Researcher: The target is the molybdopterin synthase sulfur carrier subunit: MTTIRVVLPAPLRTMVGLEREVDVTVQGEVTQRAVLDVLEREYPALLGTIRGRADGRRRAFIRFFACEEDLSHEDPDAPLPEAVVAGREPYIVLGAMAGG

The starting nanobody, numbered sequentially along its chain, is: QVQLQESGGGLVQAGGSLRLSCAASGGTSIFNTMGWFRQAPGKEREFVAASLQDVDFTYYADSVRGRFTISRDNAKNTVYLEMNSLKPEDTAVYYCAAISDQSYLFIDEEEYDFWGQGTQVTVSS

A model of the two together, with the target as the first chain:
């Protein structure tokens, strides 16, 4: 099991009552999909805010970053960078909620 | 009324360094997102770097990654751009900008509500 530091932007943190980074524990291979799957399971209010509920695709105004790289267009099943897996760097979700 | 004021531009030889500063005044608090853009003669304004305070995140355009560093001094309400290993292609007017709302679309210049007047950086070959 691997603990991943996940950073959420203020609008999403407010929805789920988080004040800081949230730790997400992943079994098996650590990928973007695996992290987001656990995050949405632990915090169901996030369903549909990061990925579409029907298609599971990243929403247009959402970006994913780690280690100063934009991961938004990477294969969601590719392993996350070693520094993220080791807990040295966070996995970062950025974006605004649709609508105003 | 918020004002952004850049300083530190000038003429420098290729391979040299400059440090740009952008002081924010007239507001009540520091902006979460501040960034730098540049516009070379005859070109569209382009993203250079951004700093997002609430997530402790910095990001750079590919053309400057590894050479430029954005940083903040919240006590002075100031953002900096350290520019190293400068190239003639870095010649441009550099603009400081800030996002006033909760947008995290920091690459898109249309998301920035406040802009400085710009400071000229000229890199001679």
């Amino acid at each position: 099991m691997t603990t991943i530091r996940v950073v959420l932007p203020a609008p999403l943190r407010t929805m789920v009552g988080l004040e800081r980074e949230v730790d997400v524990t992943v079994q098996g291979e650590v990928t973007q999909r695996a992290v987001l799957d656990v995050l949405e399971r632990e915090y169901p209010a996030l369903l549909g805010t990061i990925r579409g509920r029907a298609d599971g695709r990243r929403r247009a105004f959402i970006r994913f970053f780690a280690c100063e790289e934009d991961l938004s267009h990477e294969d969601p099943d590719a392993p996350l960078p070693e520094a993220v897996v080791a807990g040295r760097e966070p996995y970062i979700v950025l974006g605004a909620m649709a609508g105003g | 009324q918020v004002q952004l004021q850049e300083s530190g531009g000038g003429l420098v030889q290729a391979g040299g360094s400059l440090r740009l500063s952008c002081a924010a005044s007239g507001g009540t608090s520091i902006f979460n997102t501040m960034g730098w853009f540049r516009q070379a003669p005859g070109k569209e304004r382009e993203f250079v770097a951004a700093s997002l305070q609430d997530v402790d995140f910095t990001y750079y355009a590919d053309s400057v990654r590894g050479r430029f560093t954005i940083s903040r001094d919240n006590a002075k309400n100031t953002v900096y751009l350290e520019m190293n290993s400068l190239k003639p292609e870095d010649t441009a007017v550099y603009y400081c900008a800030a996002i006033s709302d909760q947008s995290y679309l920091f690459i898109d210049e249309e998301e920035y509500d406040f802009w400085g007047q710009g400071t000229q950086v000229t890199v001679s070959s």

Modeller: Every structure and binding outcome here is computed, and none is measured.

Researcher: Were the binder to carry D54E/Y104F/F106W, how would it fare against the starting design?

Modeller: Likely worse, so the start remains the incumbent. The binder's Tyr104, in CDR3, rests against target Pro9, Pro11, Leu94 and Gly95 and hydrogen-bonds to the Ala10 backbone. Phenylalanine lacks its hydroxyl, which may matter, but the variant has no reliable pose and the swaps cannot be separated.

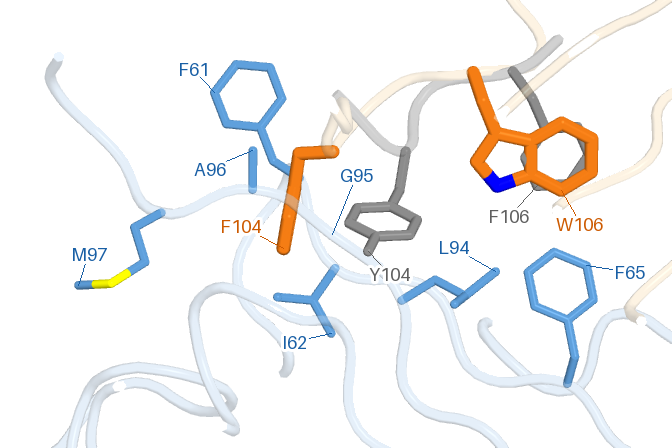
Y104F/F106W laid onto the earlier pose, with old side chains gray, new ones orange and target residues, including Phe65, Leu94 and Gly95, blue. These views use one predicted model apiece and draw its polar contacts as dashes; the text follows the consensus of the predictions, so the two can differ.

Researcher: Is the binder improved by F57Y/Q102V?

Modeller: It appears not; predicted binding worsens. The binder's Phe57, in CDR2, lies on target Phe65, Ile92 and Leu94, while its Gln102 only grazes target Pro11. A hydroxyl may suit that greasy patch poorly, though no dependable pose shows this.

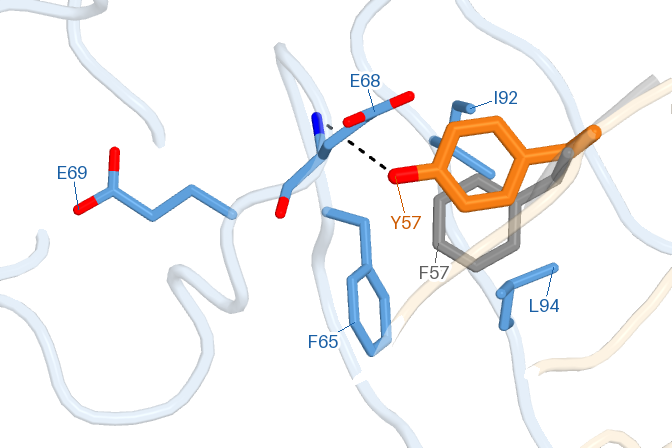
F57Y with target Phe65, Ile92 and Leu94.

Researcher: Does the V55L/Y59R variant bind more tightly than the incumbent?

Modeller: No; modelled binding is weaker, and its placement is uncertain. In the incumbent's CDR2, Val55 meets target Val7 and Leu94, and Tyr59 meets target Phe65. Leucine may crowd the first site, or arginine may replace the aromatic contact poorly.

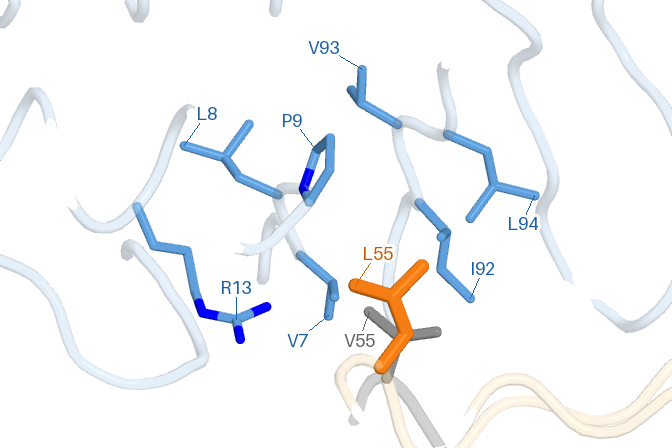
V55L with target Val7, Pro9 and Leu94.

Researcher: How would Y104S/F106H fare?

Modeller: Likely worse than the incumbent, with no clear pose. Serine removes the binder ring that covers target Pro9, Pro11 and Leu94, and histidine is more polar than the phenylalanine facing target Phe65. Both plausibly cost hydrophobic packing.

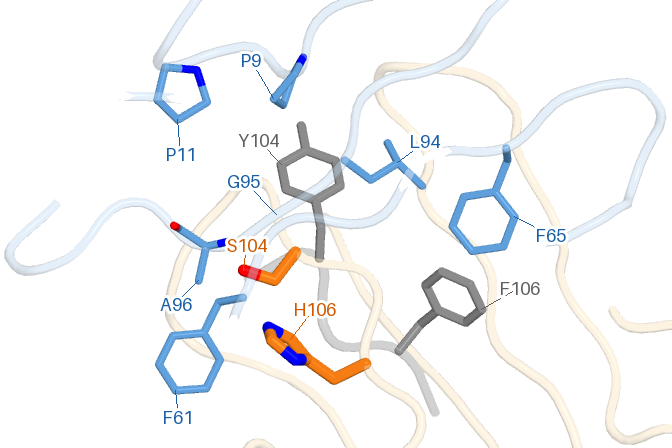
Y104S/F106H with target Pro9, Pro11, Phe65 and Leu94.

Researcher: Does F57M/F106K improve the binder?

Modeller: Apparently not; computed binding worsens. Both original rings touch target Phe65. Flexible methionine and charged lysine may cover it less well, although their positions cannot be trusted.

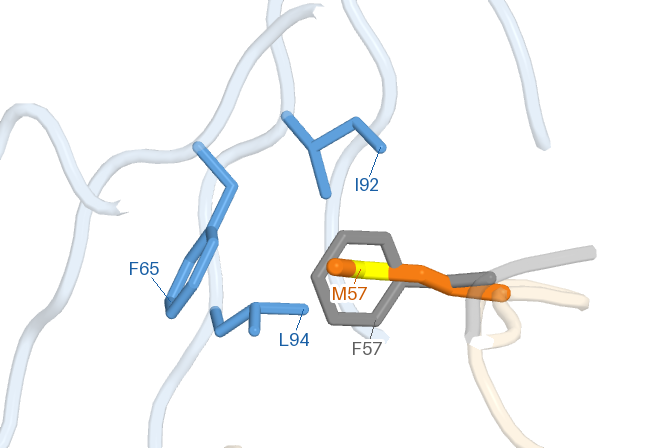
F57M with target Phe65, Ile92 and Leu94.

Researcher: Is binding tighter with D54Y/L105G?

Modeller: No, it is predicted to be weaker. Binder Asp54 only brushes target Ala10 and Arg13, and binder Leu105 skims target Phe61. Losing a negative charge near arginine or loosening CDR3 with glycine could hurt, but the pose is unresolved.

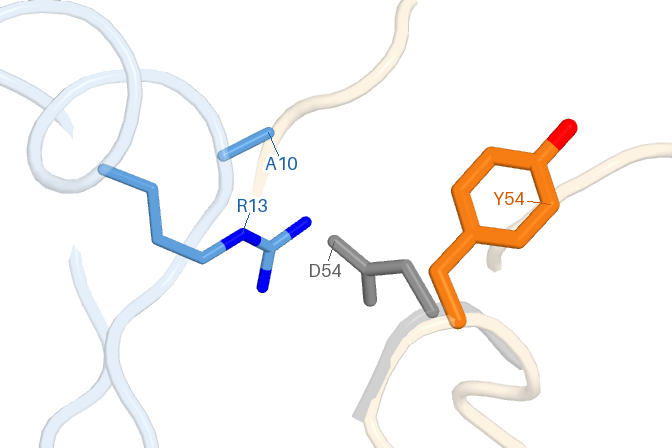
D54Y laid onto the earlier pose, with target Ala10 and Arg13.

Researcher: Were it to carry N32D/Q102L, how would it compare?

Modeller: Likely better, and it becomes the incumbent. Binder position 32, in CDR1, has no stable contact either way, and position 102 shifts from grazing target Pro11 to grazing Ala10. Elsewhere, binder Thr58 gains a hydrogen bond to target Glu68 and binder Tyr60 settles against that glutamate, while binder Leu52 eases off target Leu94. The benefit may be indirect, and neither swap can be credited alone.

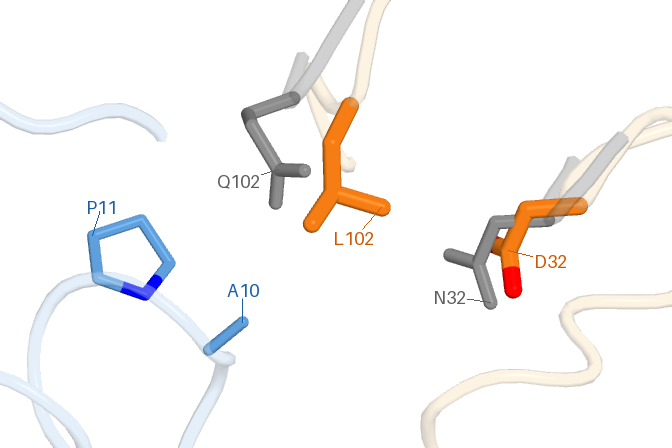
N32D/Q102L with target Ala10 and Pro11.

Researcher: Is this incumbent improved by L52Y/T58P?

Modeller: It appears not; predicted binding is far worse, without a credible pose. Proline cannot donate the hydrogen bond that binder Thr58 makes to target Glu68 and may distort CDR2. Tyrosine also adds bulk near target Leu94.

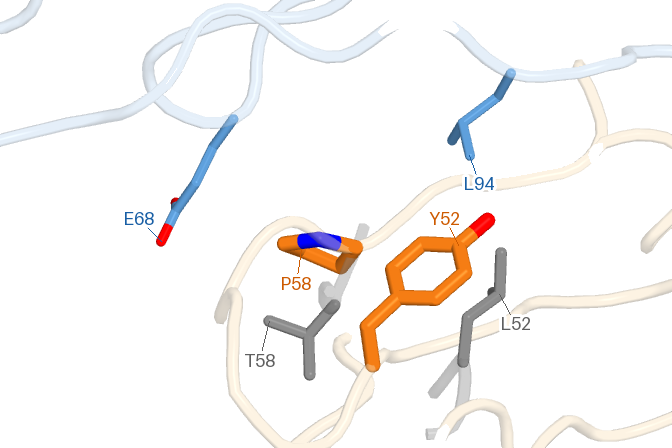
L52Y/T58P with target Glu68 and Leu94.

Researcher: Does T58V/Y59P/F106W bind more tightly?

Modeller: No; expected binding is far weaker. The swaps remove the hydroxyl that bonds to target Glu68, delete the ring lying on target Phe65 and Glu68, and enlarge another ring beside that phenylalanine. With no settled pose, any of these could be responsible.

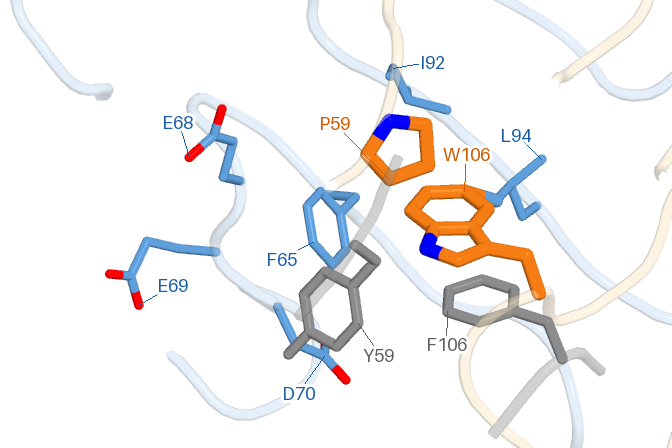
Y59P/F106W with target Phe65, Glu68 and Leu94.

Researcher: How would the binder fare with D54S/F57L?

Modeller: Likely far worse. In this incumbent, Asp54 forms a salt bridge with target Arg13, which serine cannot keep. Leucine offers less surface than phenylalanine to target Phe65, Ile92 and Leu94. Either loss could matter, and the variant cannot be placed reliably.

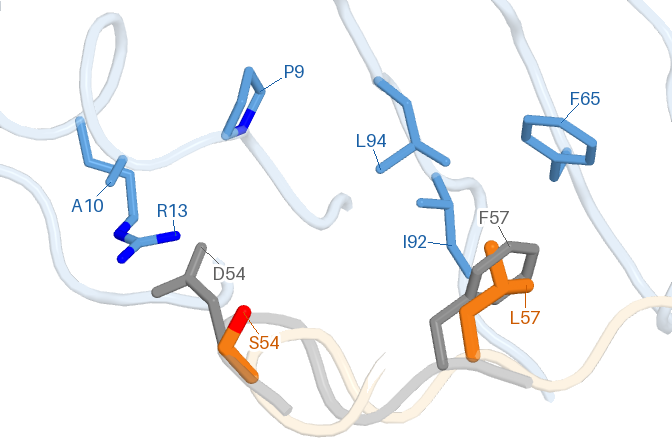
D54S/F57L with target Arg13, Phe65, Ile92 and Leu94.

Researcher: Is Y59S/Y104F/F106A an improvement?

Modeller: It seems not; modelled binding worsens sharply and the pose is uncertain. Target Phe65 loses aromatic partners at binder positions 59 and 106, and the hydrogen bond from binder Tyr104 to target Ala10 probably goes too.

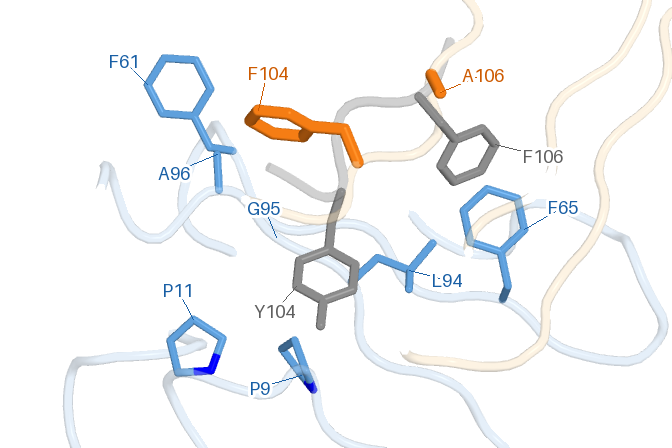
Y104F/F106A with target Pro9, Phe65 and Leu94.

Researcher: Does T58N/F106L tighten binding?

Modeller: No, computed binding is far weaker. Asparagine may miss threonine's hydrogen-bond geometry with target Glu68, and leucine lacks a flat face for target Phe65. No trustworthy pose is available to check either idea.

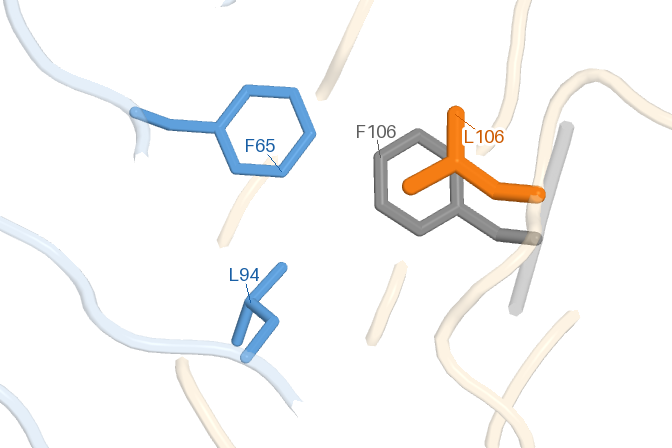
F106L with target Phe65 and Leu94.

Researcher: Were the binder to carry D56A/S103Y, how would it do?

Modeller: Likely worse than the incumbent. Binder position 56 still just brushes target Arg20. Binder Tyr103 presses against target Ala96, which serine only grazes, but neighbouring Tyr104 loses its hydrogen bond to the target's Ala10 backbone. The added packing may not repay that loss.

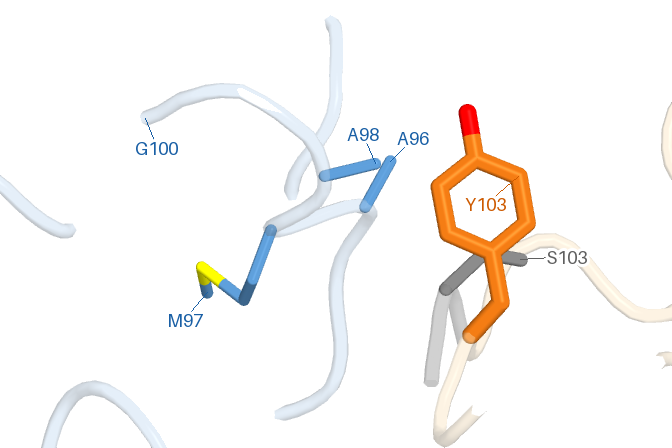
S103Y with target Ala96, Met97 and Ala98.

Researcher: Is the binder improved by Q53E/F57L/T58R?

Modeller: It appears so in the prediction, and all three swaps carry forward. Binder Arg58 replaces the hydrogen bond to target Glu68 with a salt bridge. Binder Leu57 keeps target Phe65 but lets go of Ile92 and Leu94, and binder position 53 stays marginally in touch with target Arg20.

Elsewhere in the binder, Leu52 regains target Leu94, Asp54 hydrogen-bonds to the target's Ala10 backbone and Val55 reaches target Pro9, while Tyr60 leaves target Glu68. The new charge pair is a plausible contributor, though it is not isolated. F57L also appears in the much poorer round with D54S, so the accompanying swaps evidently matter.

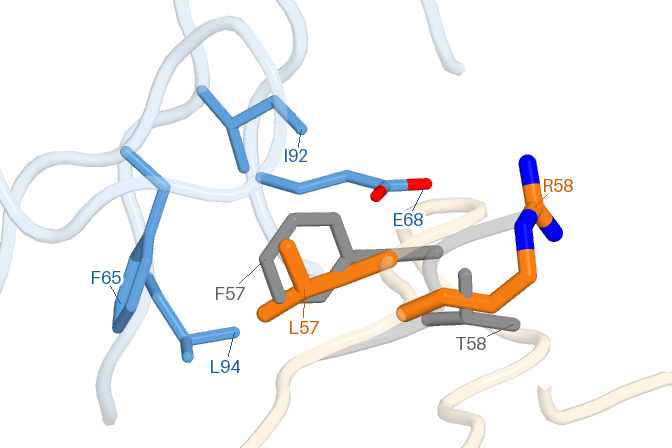
F57L/T58R with target Phe65, Glu68, Ile92 and Leu94.

Researcher: Does S100R/D101T bind more tightly than that?

Modeller: Yes, it is predicted to, and it becomes the incumbent. Neither CDR3 position holds a steady contact before or after. Binder Leu57 picks up target Ile92, and binder Tyr104 trades target Gly95 for Arg63. The loop may settle differently, but the contacts offer no direct explanation.

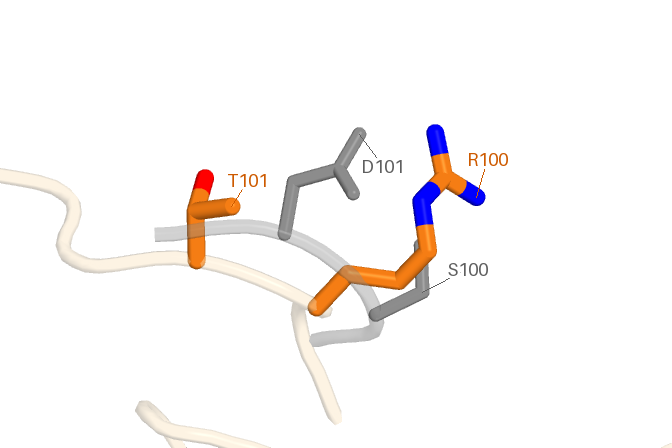
S100R/D101T, with no target residue close enough to draw.

Researcher: How would L52I/I107T fare?

Modeller: Likely better, and both swaps are kept. Binder Ile52 only skims target Leu94, where leucine packs, and binder position 107 has no lasting contact in either form. Binder Leu102 also loses its packing on target Pro9. These contacts do not explain the gain.

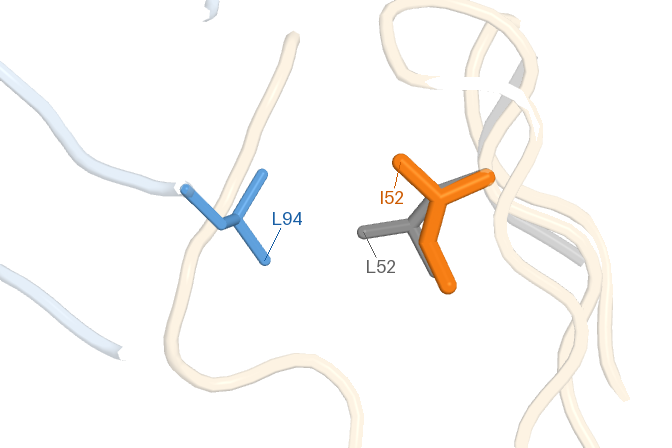
L52I with target Leu94.

Researcher: Is the incumbent improved by L57F/R58H?

Modeller: It appears not; predicted binding is far worse. Binder Phe57 keeps target Phe65 and Ile92 and adds Glu68, but binder His58 hardly reaches that glutamate. Histidine is shorter than arginine and mostly neutral, so the lost salt bridge is the likelier cause, although the swaps come together.

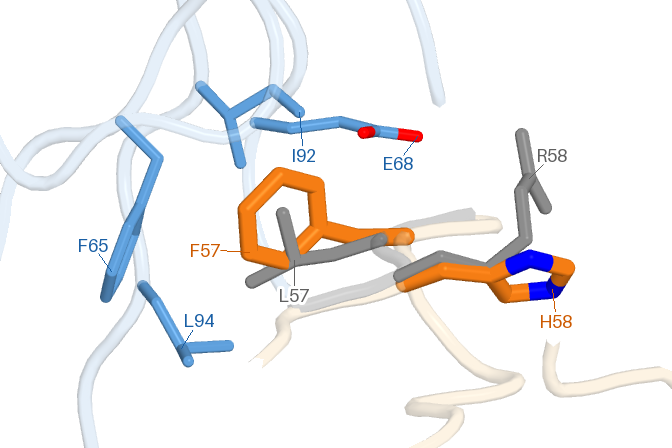
L57F/R58H with target Phe65, Glu68 and Ile92.

Researcher: Which design is best overall?

Modeller: The one carrying N32D/L52I/Q53E/F57L/T58R/S100R/D101T/Q102L/I107T. It is predicted to bind far better than the start, with a confidently modelled interface: QVQLQESGGGLVQAGGSLRLSCAASGGTSIFDTMGWFRQAPGKEREFVAASIEDVDLRYYADSVRGRFTISRDNAKNTVYLEMNSLKPEDTAVYYCAAIRTLSYLFTDEEEYDFWGQGTQVTVSS

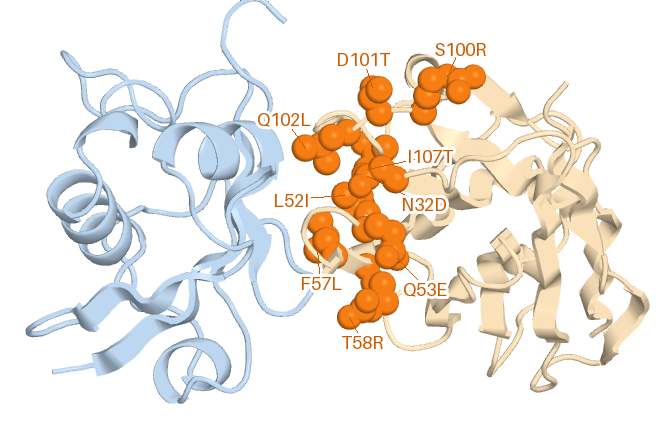
The final complex, with the target pale blue, the binder pale orange and side chains that differ from the start as orange spheres.

Researcher: What does this target want from a binder?

Modeller: The predictions favor hydrophobic cover over its strands. On the binder, compact Val55 fits target Val7, Pro9, Ile92 and Leu94, Leu57 meets target Phe65 and Ile92, and Leu102 meets target Leu94. The binder's aromatic Tyr59 and Phe106 share target Phe65, while its Tyr104 lies on target Phe61, Arg63 and Leu94.

Around that patch, they favor complementary charges: binder Asp54 for target Arg13, binder Arg58 for target Glu68, and the binder's framework Arg65 for target Glu69, with a hydrogen bond to the target's Glu68 backbone.

They disfavor designs that replace binder Asp54, Tyr59, Tyr104 or Phe106, put proline at 58 or 59, or give up Arg58 for histidine. Every round combines swaps, so each preference for a single position remains an inference.